# Editing an antibody Fv against a DUF2007 protein

The target is a DUF2007 domain-containing protein from Xanthomonadaceae, or possibly one domain of it: MQIAYRAQHLIDAHLAKHALEDAGITAFVFGEALLGGAGELPFGVVQVCVADELLEKAQEVLMALGLGGVVTRAM

The starting Fv, with its heavy chain (HC) and light chain (LC) each numbered sequentially: VH: DVQLQESGPSLVKPSQTLSLTCSVTGDSITGDELSWIRKFPGNRLEYMGFVIGKDGKYYNPSLKSRISITRDTSKNQYYLDLNSVTTEDTATYYCANIYLEYWGQGTLVTVSA VL: DIVLTQSPATLSVTPGNSVSLSCRASQSVFNDLHWYQQKSHESPRLLIKYANKLMSGIPSRFSGSGSGTDFTLSINSVETEDFGMYFCQQSVVLPLTFGGGTKLEIK

Structure prediction before any mutation:
Amino acid sequence: MQIAYRAQHLIDAHLAKHALEDAGITAFVFGEALLGGAGELPFGVVQVCVADELLEKAQEVLMALGLGGVVTRAM
Amino acid sequence: DVQLQESGPSLVKPSQTLSLTCSVTGDSITGDELSWIRKFPGNRLEYMGFVIGKDGKYYNPSLKSRISITRDTSKNQYYLDLNSVTTEDTATYYCANIYLEYWGQGTLVTVSA
Amino acid sequence: DIVLTQSPATLSVTPGNSVSLSCRASQSVFNDLHWYQQKSHESPRLLIKYANKLMSGIPSRFSGSGSGTDFTLSINSVETEDFGMYFCQQSVVLPLTFGGGTKLEIK
């Protein structure tokens, strides 16, 4: 799964998830709080994820609605 | 027109791996996606995880590294493996679509020595 | 994880009377709250999605209301076929979670 959208607040992730679902893209919201993880970046504490093959379509939908987010590339 | 059916052993011994199959027949409304849910004695429901698309997976952190969900697209079958079971894993196991609208009939698995 | 608390745990009712079942979330789930019925020896059946959207084929005596943290399932004029377990479920964040259930039984 890939991160299509990052938000500081759950309401913003909720809105992005529903925008993706309205466009026919199944999306999932993860709480940020990873134990022992990086915990280093304050931005994007809530993540909206999609299947890998849908990432580009998801980004296009979000950008068209003015919701473009930072994409974290898998390392 | 979509039917989901769980199958597998009804009795598993502690420390063994619980292995279940979900067979999907009819229209492919669940397509490339499936969830597993279990219901404990006393009516508590727990969402276990899902598979979606080519390699998309999610496992409930409550199951840690004990759970594996896989699929065989050539057979329209999905698999649940739960390692190192204890009596606390006794439950009715269901497969369902991602939106939890279509459920299989469920299969009771008892973990007992 | 989001905790959903259902009350009462058991609700006894005479058929023909109306009842309300409560679901309370530990944090806002907006409108992403769904209601299921489960009768003995059956799978869960989705009754209401997104707090108040009645699924096709569900009798109109069922309705849902609420938003945020407090939600209600209402059954007007309970029928004998309505007895069983009722669960709420949130879909706002993973893992998806269910309430502990309300058993609706004959008085």

All structures and effects described here are computed predictions, unverified by experiment.

## HC Gly53Ser + Lys54Ile

Problem: The template, the best design so far, is initially the starting Fv. In its CDR-H2, Gly53 grazes target Glu53 and Lys54 makes a backbone hydrogen bond to it. What does Gly53Ser + Lys54Ile do?

Solution: The pair is expected to reduce affinity sharply, and no reliable binding mode emerges. The loop may need glycine's flexibility or dislike isoleucine beside an acid, but the edits cannot be judged separately.

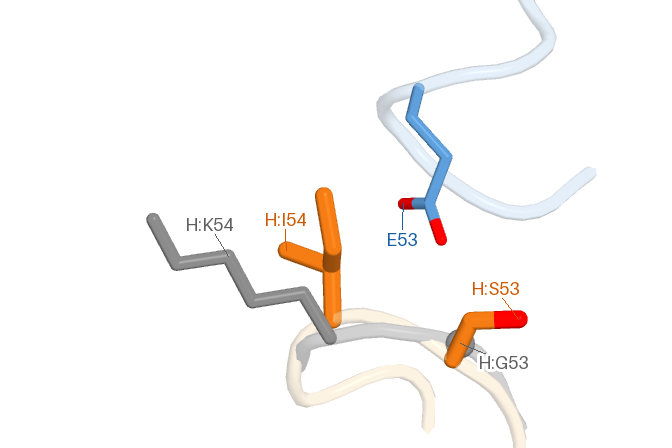
HC Gly53Ser + Lys54Ile overlaid on the template's pose near target Glu53, with old side chains gray, new ones orange and target residues blue. In every panel, a dashed line is a polar contact in that particular model; the discussion ignores those that don't recur across predictions.

## HC Asp55Arg

Problem: Asp55, in CDR-H2, has no lasting contact with the target. How does reversing its charge play out?

Solution: This mutant is expected to be a much weaker binder, and its placement is uncertain. The contacts do not explain why; aspartate may help shape the loop.

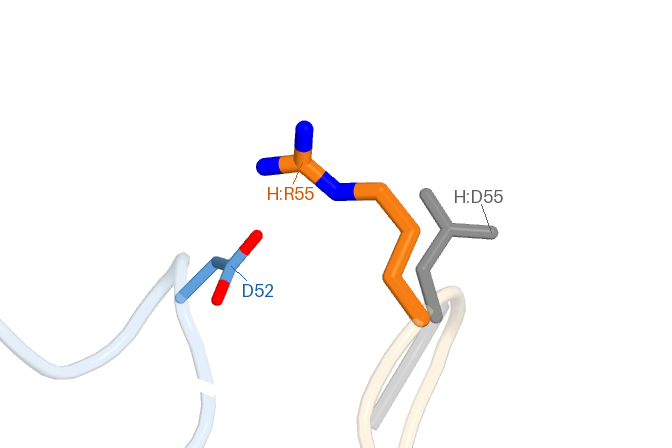
HC Asp55Arg overlaid on the template's pose beside target Asp52.

## LC Ser91Leu

Problem: Ser91, in CDR-L3, makes a backbone hydrogen bond to target Lys17. What happens with leucine?

Solution: Leucine is expected to reduce affinity greatly. The complex cannot be modelled with confidence, perhaps because a hydrophobic branch is a poor neighbor for the lysine's charge.

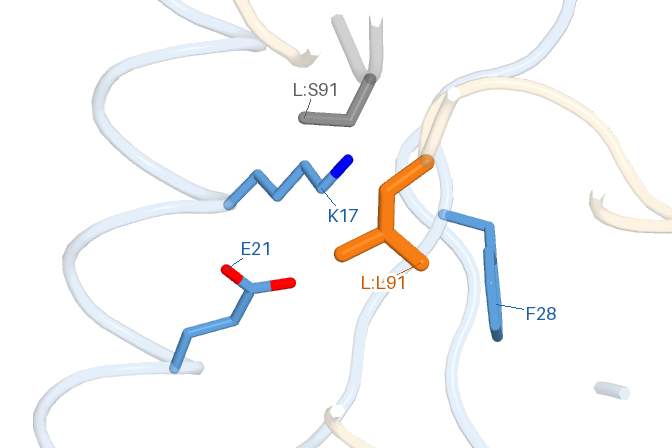
LC Ser91Leu with target Lys17, Glu21 and Phe28.

## HC Gly53His + LC Ser28Met

Problem: HC Gly53 only brushes target Glu53, and LC Ser28, in CDR-L1, only brushes target Leu10. What follows when both grow?

Solution: A far weaker binder is expected, with no dependable docking. Histidine may strain a turn suited to glycine, though methionine could also be responsible.

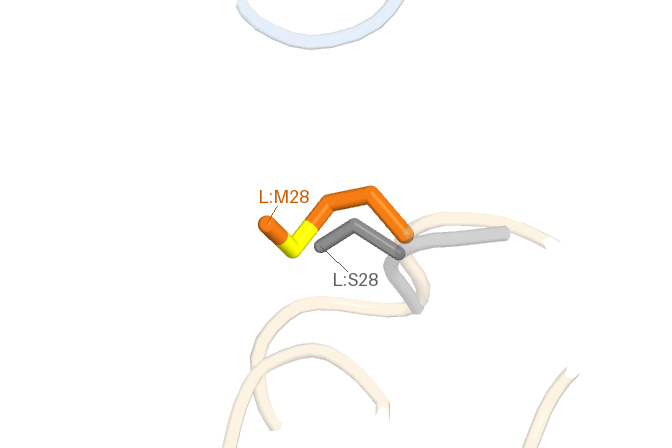
LC Ser28Met overlaid on the template's pose, with no target residue near enough to draw.

## HC Ile98Glu + Tyr99Phe

Problem: In CDR-H3, Ile98 rests against target Phe28 and Tyr99 hydrogen-bonds to target Thr26. How does Ile98Glu + Tyr99Phe fare?

Solution: These edits are expected to reduce affinity severely, leaving the binding mode unresolved. One puts a charge at a hydrophobic contact and the other removes a hydrogen-bonding hydroxyl, so either could be costly.

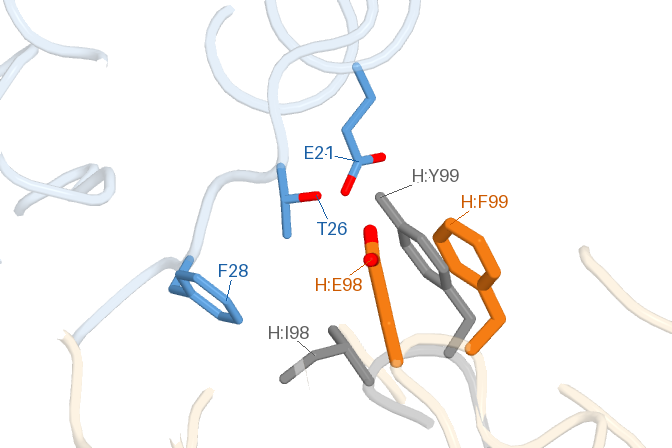
HC Ile98Glu + Tyr99Phe overlaid on the template's pose with target Glu21, Thr26 and Phe28.

## HC Phe50Trp

Problem: Phe50, in CDR-H2, lies against target Met1 and Phe28. What does a larger ring do?

Solution: The mutant is expected to be a weaker binder. The Fv docks differently, with Trp50 against target His14, which suggests that the indole does not fit the original site.

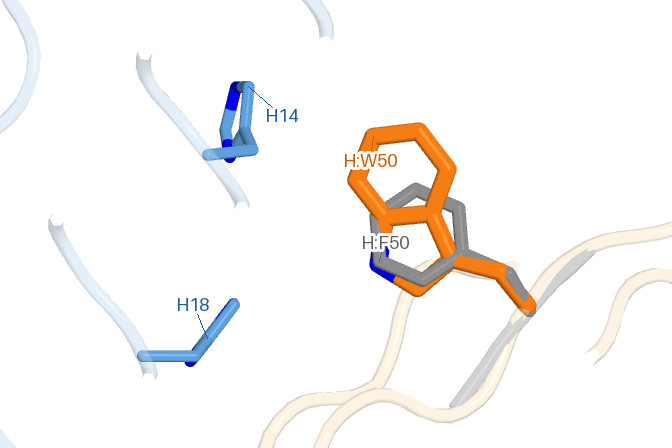
HC Phe50Trp with target His14 and His18, the template overlaid on the new pose.

## LC Phe30Tyr

Problem: LC Phe30, in CDR-L1, covers Leu10, Ile11 and His14 on a target helix. What is the effect of adding a hydroxyl?

Solution: Tyrosine is expected to reduce affinity steeply, and no convincing complex forms in the model. This largely hydrophobic patch may offer the hydroxyl neither room nor a partner.

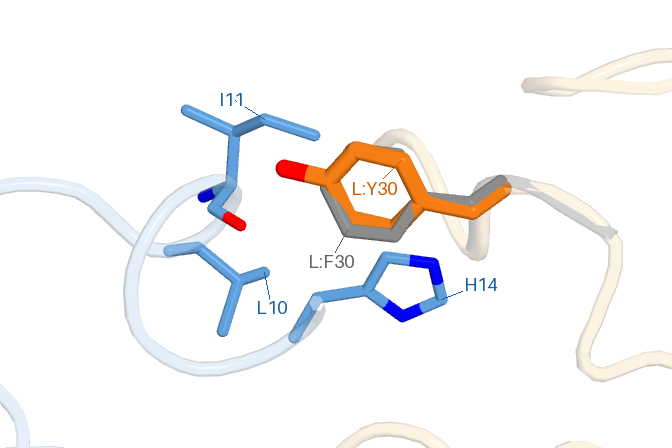
LC Phe30Tyr overlaid on the template's pose with target Leu10, Ile11 and His14.

## HC Lys54Gly + LC Phe30Leu

Problem: HC Lys54 has its backbone hydrogen bond to target Glu53, while LC Phe30 meets target Leu10, Ile11 and His14. What if they become glycine and leucine?

Solution: This combination is expected to be a much weaker binder, with no settled position on the target. Glycine may loosen CDR-H2 and leucine may cover less of the helix, but their shares are unknown.

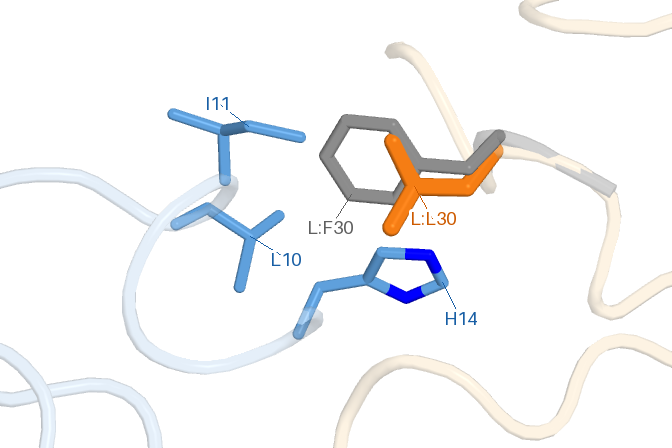
LC Phe30Leu overlaid on the template's pose with target Leu10, Ile11 and His14.

## LC Leu94Arg

Problem: Leu94, in CDR-L3, nestles against Phe28 and Phe30 of a target strand and bonds backbone to backbone with its Val29. How does arginine compare?

Solution: Arginine is expected to reduce affinity drastically. No trustworthy pose results, probably because a long, charged side chain disturbs both the hydrophobic packing and the backbone pairing.

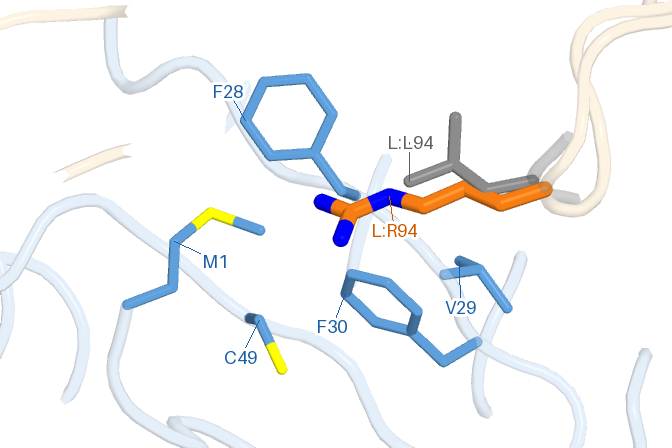
LC Leu94Arg overlaid on the template's pose with target Met1, Phe28, Val29, Phe30 and Cys49.

## HC Tyr99His

Problem: Tyr99 reaches from CDR-H3 to hydrogen-bond with target Thr26. What does histidine do in its place?

Solution: Histidine is expected to enhance affinity. It hydrogen-bonds to target Glu21 instead, and the shorter polar ring plausibly finds a better partner in that helix's carboxylate. Tyr99His joins the template.

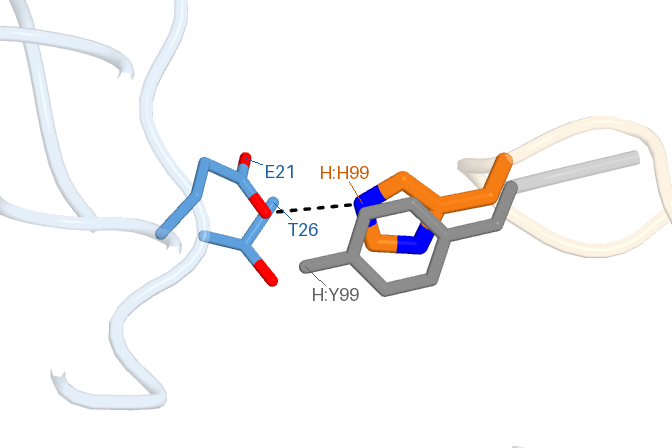
HC Tyr99His with target Glu21 and Thr26.

## HC Lys54Ser + LC Val93Asn

Problem: HC Lys54 holds target Glu53 through a backbone hydrogen bond, and LC Val93, in CDR-L3, sits on target Val29 and Phe30. What comes of serine and asparagine here?

Solution: The mutant is expected to be a far weaker binder. Ser54 keeps the backbone bond and adds another hydrogen bond to Glu53, while HC Ile52 gains contact with target Met1 and Ala51, and HC His99 with target Thr26. Asn93, however, only skims target Val29 and Gly31. Lost hydrophobic packing may outweigh the gains, though neither edit is isolated.

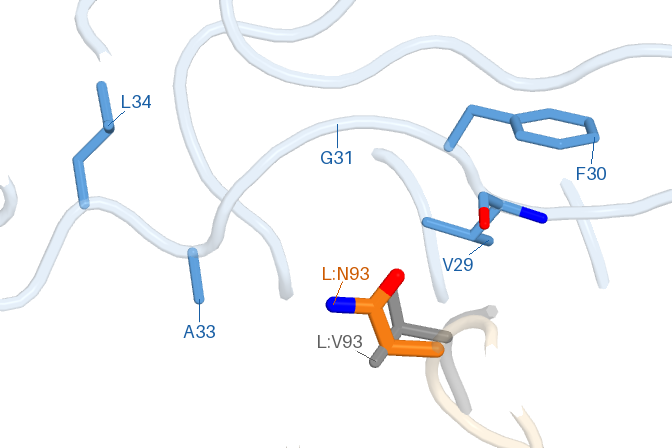
LC Val93Asn with target Val29, Phe30, Gly31, Ala33 and Leu34.

## HC Lys54Asn + LC Ser91Glu

Problem: HC Lys54 and LC Ser91 make backbone hydrogen bonds to target Glu53 and Lys17, respectively. How do asparagine and glutamate affect the design?

Solution: Affinity is expected to stay about the same. Both bonds persist and Asn54 also leans on Glu53, but Glu91 forms no salt bridge with Lys17. The edits may each be neutral or may cancel out. Neither is carried forward.

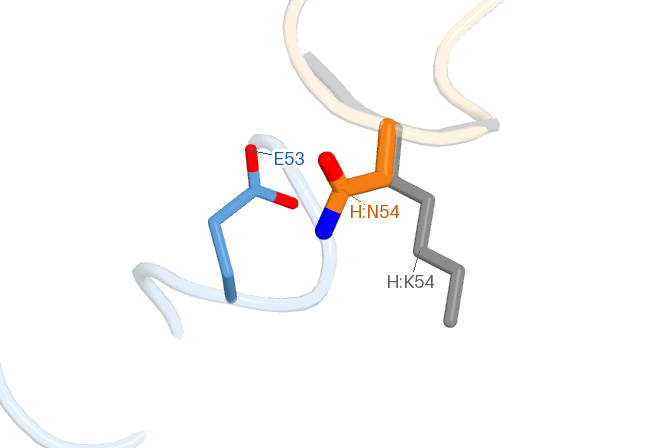
HC Lys54Asn beside target Glu53.

## LC Phe30Thr

Problem: The ring of LC Phe30 spans target Leu10, Ile11 and His14. What happens with a small polar residue?

Solution: Threonine is expected to reduce affinity heavily. It touches and hydrogen-bonds to His14, and LC Asn31 gains a hydrogen bond there too, but Thr30 reaches neither Leu10 nor Ile11. The polar gains apparently cannot replace that hydrophobic cover.

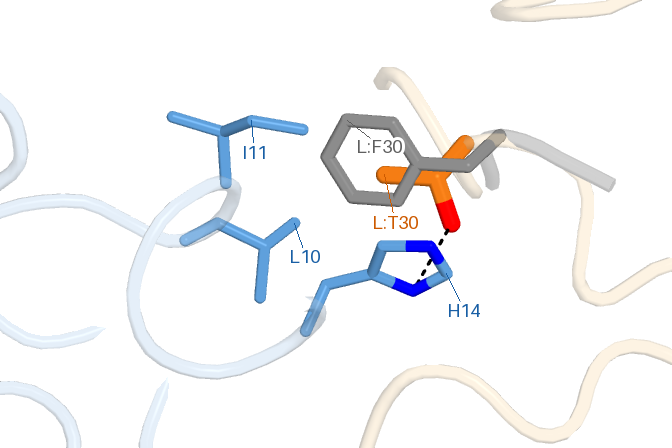
LC Phe30Thr with target Leu10, Ile11 and His14.

## HC Gly53Lys

Problem: In the current template, Gly53 lightly touches target Ala51 and Glu53. What does lysine do there?

Solution: A weaker binder is expected. Lys53 presses against both residues but makes no salt bridge. Since every mutant replacing this glycine fares worse, the loop's shape may matter more than added contact.

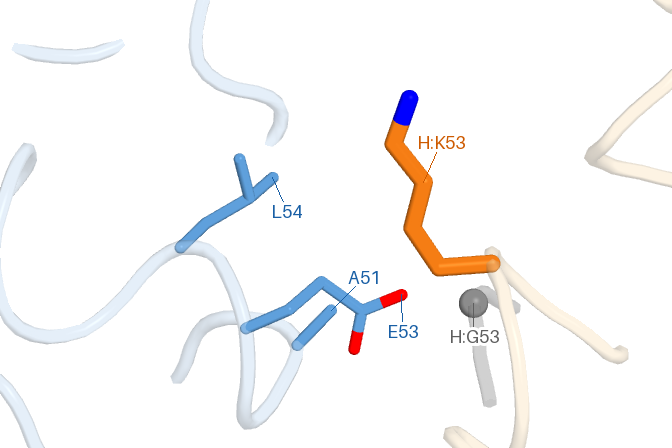
HC Gly53Lys with target Ala51, Glu53 and Leu54.

## LC Phe30Leu

Problem: LC Phe30 contacts target Leu10, Ile11 and His14. How does leucine fare as the sole edit to the current template?

Solution: It is expected to reduce affinity by a wide margin. Leu30 keeps Ile11 and His14 but misses Leu10, and LC Asp32 stops packing against target His18. With tyrosine and threonine also faring poorly, the site seems to need a broad, nonpolar ring.

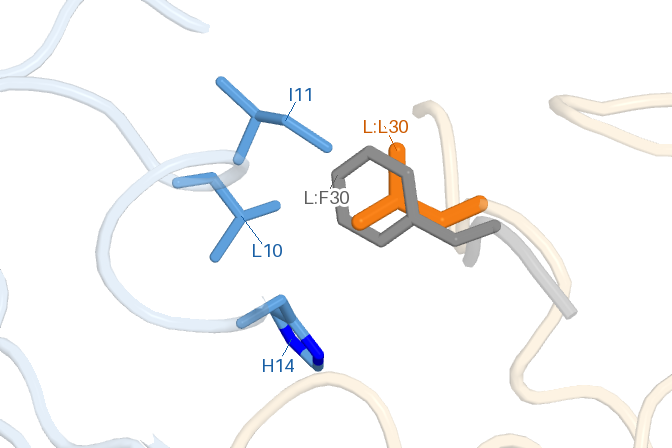
LC Phe30Leu with target Leu10, Ile11 and His14.

## LC Ser91Asp + Val93Ile

Problem: In CDR-L3, Ser91 has a backbone hydrogen bond to target Lys17, and Val93 lies on target Val29 and Phe30. What does Ser91Asp + Val93Ile bring?

Solution: This mutant is expected to be a stronger binder. Asp91 keeps the backbone bond and adds a salt bridge to Lys17, while Ile93 keeps valine's contacts and reaches target Leu10. Elsewhere, HC Ile52 meets target Ala51, HC His99 meets target Thr26, and LC Asn31 hydrogen-bonds to target His14. Aspartate's length may place its charge better than glutamate's, and isoleucine may fill more of the hydrophobic surface, but the credit cannot be divided. Both edits join the template.

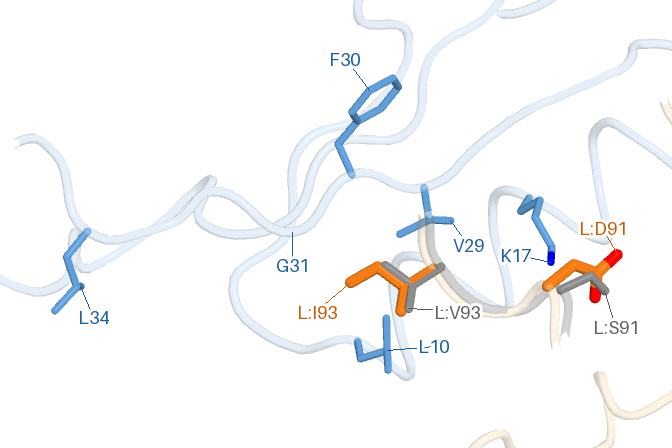
LC Ser91Asp + Val93Ile with target Leu10, Lys17, Val29, Phe30, Gly31 and Leu34.

## The final design

The best design carries HC Tyr99His and LC Ser91Asp + Val93Ile. Its interface is modelled confidently, and it is expected to be a much stronger binder than the starting Fv.

Its sequence is: VH: DVQLQESGPSLVKPSQTLSLTCSVTGDSITGDELSWIRKFPGNRLEYMGFVIGKDGKYYNPSLKSRISITRDTSKNQYYLDLNSVTTEDTATYYCANIHLEYWGQGTLVTVSA VL: DIVLTQSPATLSVTPGNSVSLSCRASQSVFNDLHWYQQKSHESPRLLIKYANKLMSGIPSRFSGSGSGTDFTLSINSVETEDFGMYFCQQDVILPLTFGGGTKLEIK

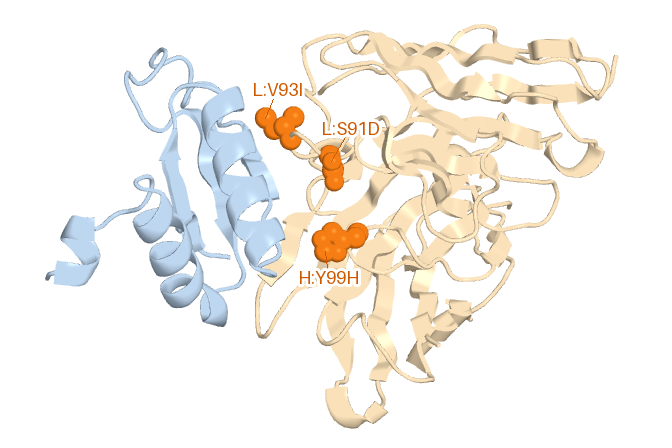
The final complex, with the target pale blue, the binder pale orange and the side chains that differ from the start as orange spheres.

## What this target wants from a binder

The predictions favor closely fitted hydrophobic side chains on two target surfaces. The strand bearing Phe28, Val29 and Phe30 takes HC Phe50, Tyr58 and Ile98 together with LC Ile93 and Leu94, the last also pairing with its backbone. The helical patch of Leu10, Ile11 and His14 favors phenylalanine at LC position 30, with LC Val92 and Ile93 adding cover on Leu10.

Farther along that helix, the predictions favor polar partners: LC Asp32 and Asp91 for target Lys17, LC Asp32 again for His14 and His18, and HC His99 for Glu21. In CDR-H2 they favor keeping Gly53 and the backbone hydrogen bond from position 54 to target Glu53. HC Asp55 lies near the like-charged target Asp52, yet arginine there fares far worse in the starting Fv.

The models argue against enlarging HC Phe50, replacing LC Phe30, putting leucine beside target Lys17, and placing charged or polar residues on the hydrophobic strand. Extra hydrogen bonds are not predicted to make up for lost hydrophobic packing.